# Mutating an antibody Fv against Q58766

An asparagine sits between a glycine and a valine in a loop of the target, the protein with UniProt accession Q58766. A lysine and an aspartate flank this short stretch, offering opposite charges alongside its hydrogen-bonding groups.

Target sequence: MIIMYAIGIGDNKEEVLKAYEKLKEEGIEVELIDNPKLLVDKLLDGEIDGAVRGSLSSSKVILYLRERIGKFYRASILKNPFTNGIFLLSPVGIDDISEDKNERIKDKIRIIEFASNFLKNYNIKAKVAVLSGGRLGDLGRNKVVDETIYEAEEIVEHFKGNVDIIHNGILIEEYLKDGYNIIIAVDGITGNLIFRCLGLICKIPGYGAVILSDKNVNFIDTSRNANWERYYNAIKFLIGGDFG

Starting antibody Fv: VH: QVQLVQSGSELKKPGASVKVSCKASGYTFTSYGMNWVRQAPGQGLEWMGWINTKTGNPTYAQGFTGRFVFSLDTSVSTAYLQISSLKAEDTAVYYCARHYDWGYFDYWGQGTLVTVSS VL: DIQLTQSPSFLSASVGDRVTITCRASQGISRYLAWYQQKPGKAPKLLIYAASTLQSGVPSRFSGSGSGTEFTLTISSLQPEDFATYYCQQLYDYPTFGGGTKVEIK

Computed backbone of the complex, before any changes:
């Protein structure tokens, strides 16, 4: 059975084709698929081993993926600026987790479980850090900040003894220095803002957004308007976790 | 290496004022907050509040919002506790303690005994 | 304010004894609890933070456990230098201290 990957091709054809040609030069077989449903069906039915959305419509691909596998979360894959590894940042969709307190905690627990399983497929041991809105010494200063701290501590307690997991407040830079590779943002807004700062402004290398689900979907979401390097790097990541 | 050195003991009469100093060394003074803790003779520890050494903004525990003032001189890495209108019940040892990022008090000054007696 | 109740308030023990001190919080405080040792005439010294993490330079005979509302400090084999007063402190909200536990010889 031949290992096969696919890139979605819609708008932005020139950049997708440039990535395809570079992969071909390296001896990597990739199918270009211009149909959103076909891309998803081939992946979920096992006809291809991994898929990148490429320049296909996000709404069409993501909607159909949700129809096939149900609720899922998204995590950005970023290079750790202090180590030679990567980290997953989640949630990164502004609407990925519930506004309701109890459901929000359940969402974050699911993200941790799915992200840990995702890393396991690349032989990467999960080290989880849960962010909150403040330092532990900030308790009592702001009700919203206090709530984020309490929620982070509840999540850590849920995993006690079963996952390498910590909460030490808002200090993402310390977590990254210590090699934590699953970073749980306070909510989708904070995760998205962190991604935009690190990936888009500071230009930390990124490999797209993975789908976190109980189905173990080998799929990377990329911007419709990405440069060819983003599509190329997404495929390289799917093949063997090549982080550059 | 981290060291907090407080000013010497004070003997005061009721109604006077006192200013206790706490000089820090061995670390970047403005990177850690400074707590003040009171211990009356034979009693336990009582948190009085803390001061943000970067902004100078104090926070006072309930019961310490009147006669007690925290201040800083960052040019000499020193925190101050001033107590005005001293009362006999202010007789205590006063400690400064460094505020580690997670709120634990990792280093303490040696304490300053303030005795208020007529 | 979160109240911390230590027990016992006073304890008489011999060198070599296993000593256990408890601290109970008036509400859940997760793992945000520290233990301090204070000898007469001296400043308190941090022993344990985050309920169970030993501060650097503290002998391994000291250990801490608990979360939520119930916490313990254990000295596995009491040494002469361990006769002191021990305080718990919560850091979940504005800091408060327990009333202390004085450990004395016999």

Residues were numbered sequentially along each chain, not by an antibody convention. All structures and binding outcomes were computed predictions, with no measurements behind them. Each round was compared with the parent, the best design up to that point.

## Round 1: heavy-chain His99→Asn / light-chain Tyr92→Met

The mutations replaced a ring in each of CDR-H3 and CDR-L3. The starting Fv could not be placed reliably on the target, so neither old residue had assignable contacts. What the pair did, basically, was leave predicted binding as poor as before. The variant's placement was also uncertain, and it was dropped.

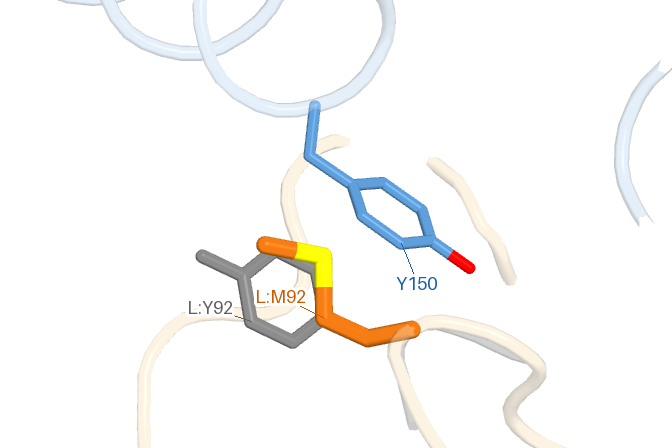
Light-chain Tyr92→Met near target Tyr150, with the parent overlaid on the variant's pose, the old side chain gray, the new one orange and the target blue. The close-ups each come from a single predicted structure, whose polar contacts are dashed; the discussion ignores those that don't recur across predictions.

## Round 2: heavy-chain Asn57→Asp / Asp101→Lys / light-chain Asp93→Ser

These mutations, at positions without known partners, added a negative charge to CDR-H2, reversed one in CDR-H3 and removed one from CDR-L3. For the modelled complex, the change was affinity-neutral. No dependable binding mode emerged, and the parent stayed.

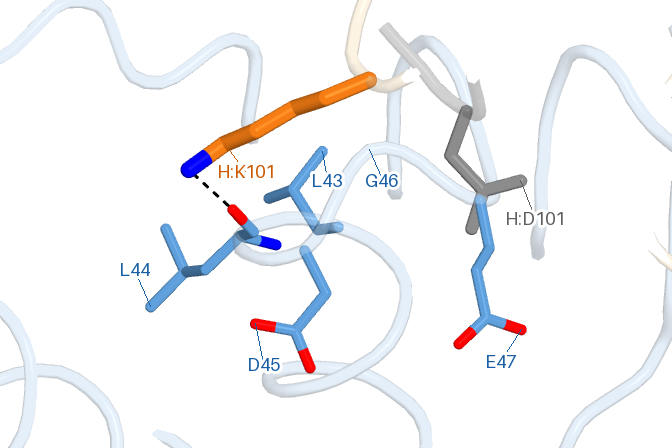
Heavy-chain Asp101→Lys near target Leu43 through Glu47, with the parent overlaid on the variant's pose.

## Round 3: heavy-chain Ser31→Asp / Gln62→Glu / Asp101→Asn

CDR-H1 and the framework each gained a carboxylate, while CDR-H3 traded one for an amide. The old contacts were again unknown. The predicted complex was likely no better than the parent's. Its geometry remained unresolved, and the mutations were discarded.

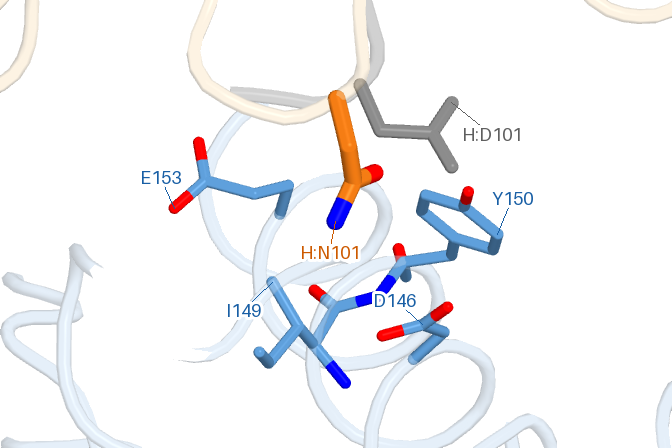
Heavy-chain Asp101→Asn near target Asp146, Ile149, Tyr150 and Glu153, with the parent overlaid on the variant's pose.

## Round 4: heavy-chain Lys54→Arg / Asp101→Asn / light-chain Leu91→Phe / Asp93→Ser

Here two side chains were enlarged and two acids neutralized, none with established contacts. The combination seemed inconsequential for predicted binding. The Fv still lacked a credible position on the target, and the starting design remained the parent.

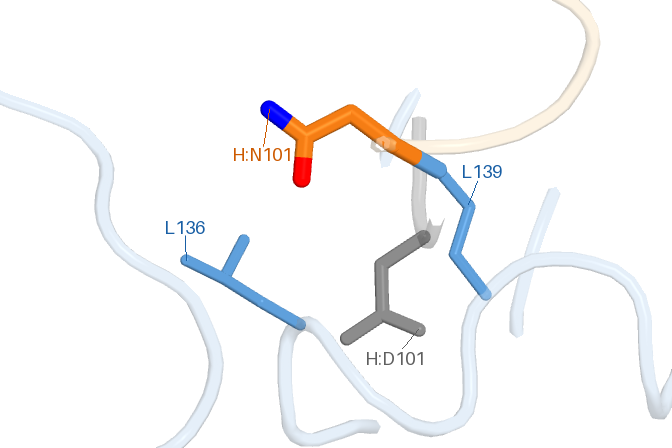
Heavy-chain Asp101→Asn near target Leu136 and Leu139, with the parent overlaid on the variant's pose.

## Round 5: heavy-chain Asn57→Asp / Asp101→Asn / light-chain Tyr94→Trp

These mutations moved a negative charge from CDR-H3 to CDR-H2 and enlarged a CDR-L3 ring, all at positions without defined partners. What they did was boost predicted binding greatly, and the variant became the parent.

Heavy-chain Asp57 formed a salt bridge with Lys120 in a target helix. Heavy-chain Asn101 hydrogen-bonded to the backbone of target Ile165, and light-chain Trp94 lay against Lys125 in a target strand. A lysine offers both a charged tip for a carboxylate and a hydrocarbon stem for a ring, which plausibly explained the fit. No mutation could be credited alone, and Asn101 had appeared earlier without benefit.

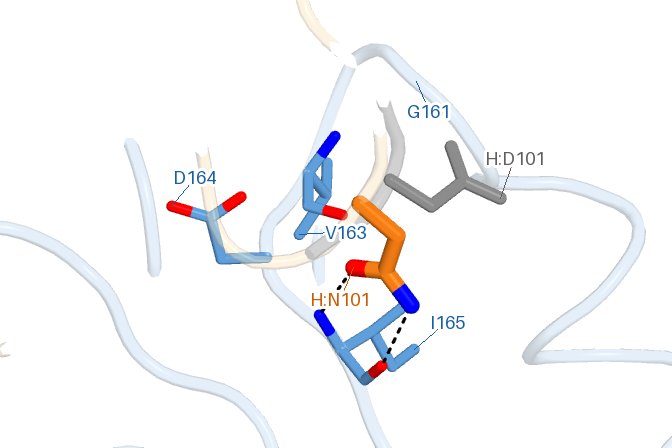
Heavy-chain Asp101→Asn near target Gly161, Val163, Asp164 and Ile165, with the parent overlaid on the variant's pose.

## Round 6: light-chain Ser30→Asn

Ser30 of CDR-L1 had hydrogen-bonded to target Asp178. Its replacement was predicted to be roughly affinity-neutral, and serine was retained.

Asparagine kept the bond, suggesting that either small donor could serve this carboxylate. Contacts appeared elsewhere, including a hydrogen bond from heavy-chain Trp102 to target Tyr180, but brought no evident advantage.

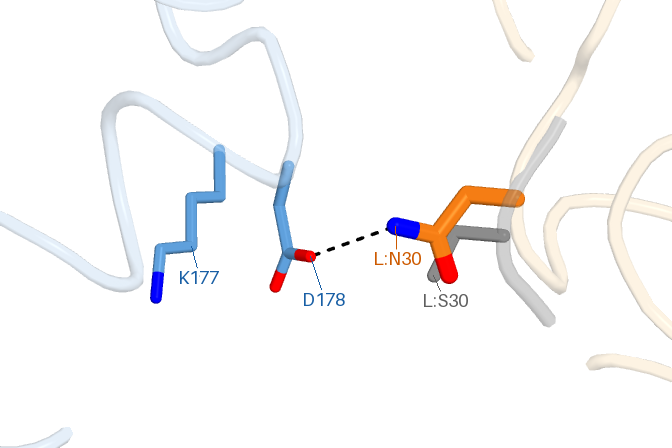
Light-chain Ser30→Asn near target Lys177 and Asp178.

## Round 7: heavy-chain Lys54→Arg / light-chain Arg31→Ser / Ala50→Lys

Heavy-chain Lys54 had only grazed target His158 and Asn162, and neither light-chain residue had a steady partner. The modelled complex was likely about as tight as before, so the parent stayed.

Arg54 formed a salt bridge with target Glu113, while both light-chain positions remained unengaged. Hydrogen bonds to target Ile165, Asp164 and Lys125 disappeared elsewhere, perhaps offsetting the new contacts.

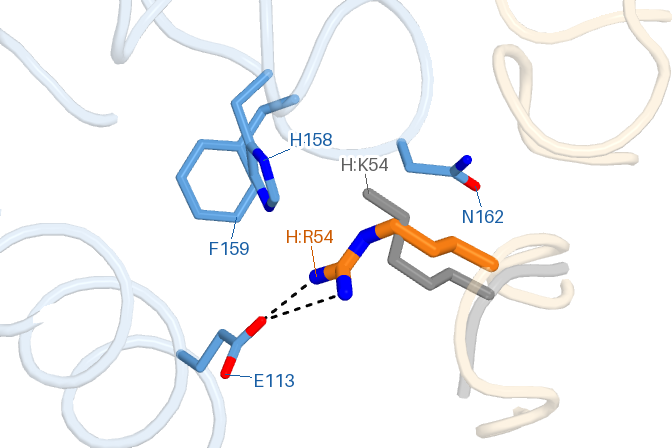
Heavy-chain Lys54→Arg near target Glu113, His158, Phe159 and Asn162.

## Round 8: heavy-chain Ser31→Asp / light-chain Ala50→Lys

Heavy-chain Ser31 had brushed target Lys160, Gly161 and Asn162, whereas light-chain Ala50 had made no lasting contact. Placed in the parent, the pair seemed favorable to predicted binding, and both mutations were carried forward.

Asp31 rested against target Lys160 and made a backbone-to-backbone hydrogen bond with target Gly161. An acid near that lysine may have helped draw the loops together. Lys50 found no steady partner, but its contribution could not be separated.

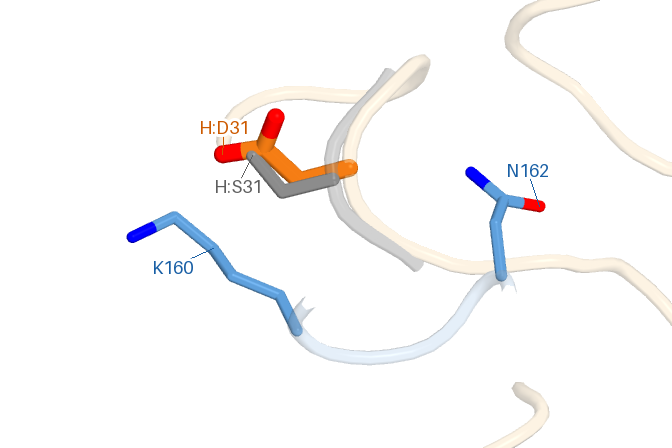
Heavy-chain Ser31→Asp near target Lys160 and Asn162.

## Round 9: heavy-chain Tyr32→Ala / light-chain Tyr92→Arg / Asp93→Thr

Heavy-chain Tyr32 had lain against target Gly161, and light-chain Tyr92 against target Asp178 and Gly179. The backbones of light-chain Tyr92 and Asp93 had hydrogen-bonded to target Lys127 and Lys125, respectively. What the mutations did was reduce predicted binding sharply, and they were rejected.

The Fv could no longer be placed reliably. Losing aromatic packing and adding positive charge near target lysines were both plausible causes, although neither was tested alone.

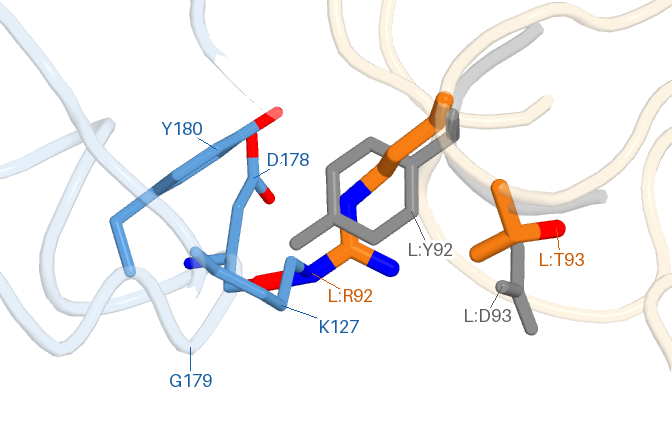
Light-chain Tyr92→Arg / Asp93→Thr near target Lys127, Asp178, Gly179 and Tyr180, with the parent overlaid on the variant's pose.

## Round 10: heavy-chain Lys54→Arg / light-chain Lys50→Ala / Asp93→Ser

Heavy-chain Lys54 had skimmed target His158 and Asn162. Light-chain Lys50 had lacked a stable partner, and light-chain Asp93 had bonded through its backbone to target Lys125. For the computed complex, the change was about affinity-neutral, and the parent was kept.

Arg54 again paired with target Glu113. Ser93 preserved the backbone bond, which apparently needed no acidic side chain. Elsewhere, heavy-chain Thr59 and Trp102 gained contacts, while light-chain Trp94 lost its packing against target Ile124.

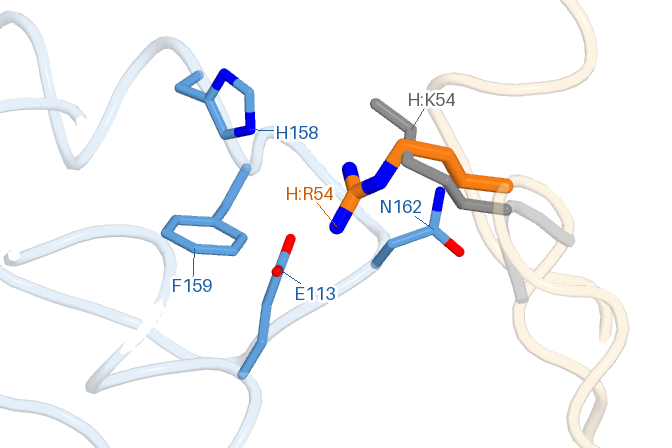
Heavy-chain Lys54→Arg near target Glu113, His158, Phe159 and Asn162.

## Round 11: heavy-chain Thr53→His / Asn101→Gln

Thr53 had hydrogen-bonded to target Asn162 through both backbone and side chain. Asn101 had packed against target Ile165 and bonded to its backbone. The resulting complex was predicted to be far looser than the parent's, and the pair was discarded.

No trustworthy binding mode remained. Both replacements were larger and may have disrupted closely spaced hydrogen bonds, though either could have been responsible.

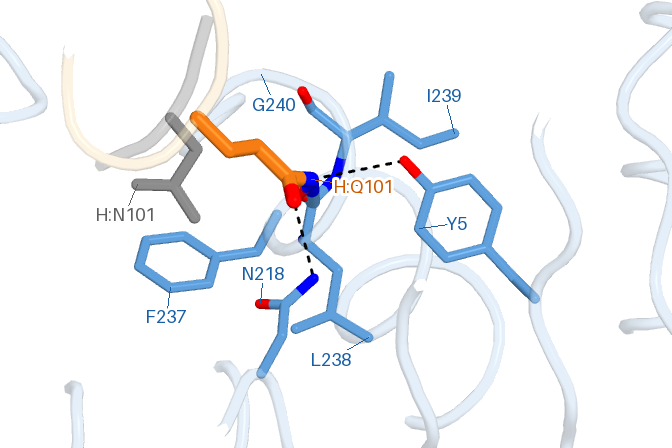
Heavy-chain Asn101→Gln near target Tyr5, Asn218 and Phe237 through Gly240, with the parent overlaid on the variant's pose.

## Round 12: heavy-chain Lys54→Arg / Gly103→Asp / light-chain Asp93→Ser

Heavy-chain Lys54 had made only glancing contact with target His158 and Asn162. The backbones of heavy-chain Gly103 and light-chain Asp93 had bonded to target Asp164 and Lys125, respectively. Together the mutations seemed favorable to predicted binding, and this variant became the parent.

Arg54 now hydrogen-bonded to the backbones of target His158 and Lys160, a role suited to its guanidinium group. Asp103 had no steady contact, and Ser93 scarcely reached target Lys125. Heavy-chain Thr59, His99 and Tyr100 gained contacts with target Lys120, Asn162 and Gly161, respectively, while heavy-chain Asp31 and Tyr32 lost theirs with the target's Lys160–Gly161 stretch.

Arg54 and Ser93 had brought no gain in round 10, so replacing the flexible glycine may have reshaped CDR-H3. That earlier variant also lacked light-chain Lys50, however, leaving the cause unisolated.

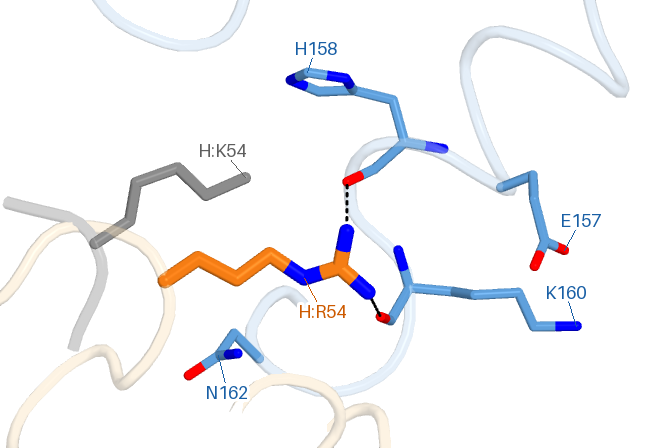
Heavy-chain Lys54→Arg near target Glu157, His158, Lys160 and Asn162.

## Round 13: light-chain Trp94→Gln

Trp94 had spread across target Asn123, Ile124 and Lys125, hydrogen-bonding to that asparagine's side chain and backbone. What the mutation did, basically, was reduce predicted binding, so tryptophan stayed.

Glutamine only grazed target Asn123 and Lys125, and a restored backbone bond from light-chain Ser93 to that lysine did not compensate. A flexible amide probably could not replace the broad indole surface.

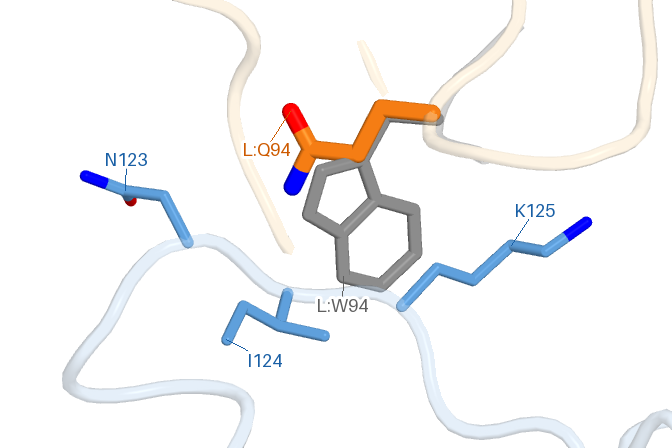
Light-chain Trp94→Gln near target Asn123, Ile124 and Lys125.

## Round 14: heavy-chain Gln62→Glu / Asp103→Glu

Neither framework Gln62 nor Asp103 of CDR-H3 had touched the target consistently. The variant was predicted to be essentially affinity-neutral and was not adopted. Both glutamates were similarly unengaged, which probably explained the tolerance.

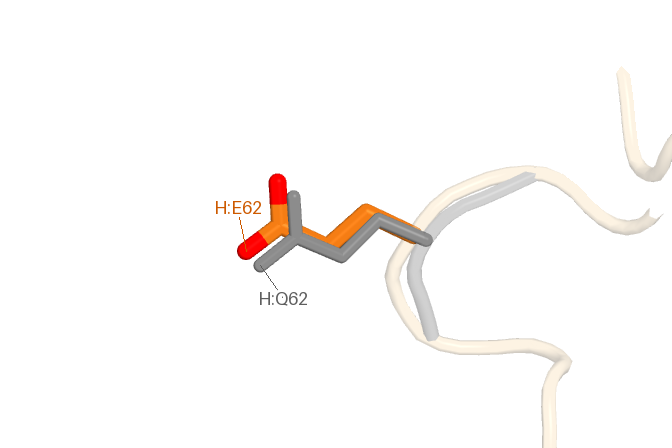
Heavy-chain Gln62→Glu, with no target residue near enough to draw.

## The final design and the target's preferences

The round 12 variant was the best overall, with far better predicted binding than the start. It carried heavy-chain Ser31→Asp / Lys54→Arg / Asn57→Asp / Asp101→Asn / Gly103→Asp and light-chain Ala50→Lys / Asp93→Ser / Tyr94→Trp.

Final sequence: VH: QVQLVQSGSELKKPGASVKVSCKASGYTFTDYGMNWVRQAPGQGLEWMGWINTRTGDPTYAQGFTGRFVFSLDTSVSTAYLQISSLKAEDTAVYYCARHYNWDYFDYWGQGTLVTVSS VL: DIQLTQSPSFLSASVGDRVTITCRASQGISRYLAWYQQKPGKAPKLLIYKASTLQSGVPSRFSGSGSGTEFTLTISSLQPEDFATYYCQQLYSWPTFGGGTKVEIK

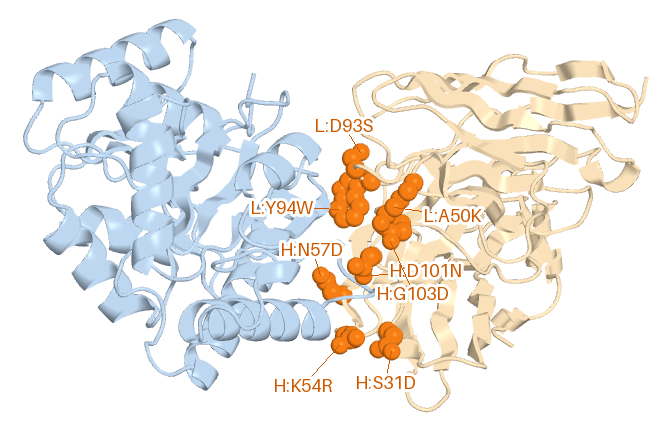
The final complex, with the target pale blue, the binder pale orange and side chains differing from the start as orange spheres.

The predictions favored surrounding target Asn162 and its loop with hydrogen bonds from heavy-chain Thr30, Thr53, Arg54, His99 and Asn101, many involving backbone atoms, supported by aromatic packing from heavy-chain Trp50, Tyr100 and Trp102. They also favored an acid at heavy-chain position 57 and a hydroxyl at 59 facing target Lys120. On the light chain, the preferred model had tryptophan at 94 across target Asn123 through Lys125, tyrosines at 32 and 92 against target Asp178 and Gly179, and a small donor at 30.

Of these preferences, light-chain Trp94 had the most direct support, since replacing it alone with glutamine weakened predicted binding. The predictions also argued against enlarging heavy-chain Thr53 and Asn101 together, and against removing the rings at heavy-chain 32 and light-chain 92 while making CDR-L3 more positive beside the target's lysines.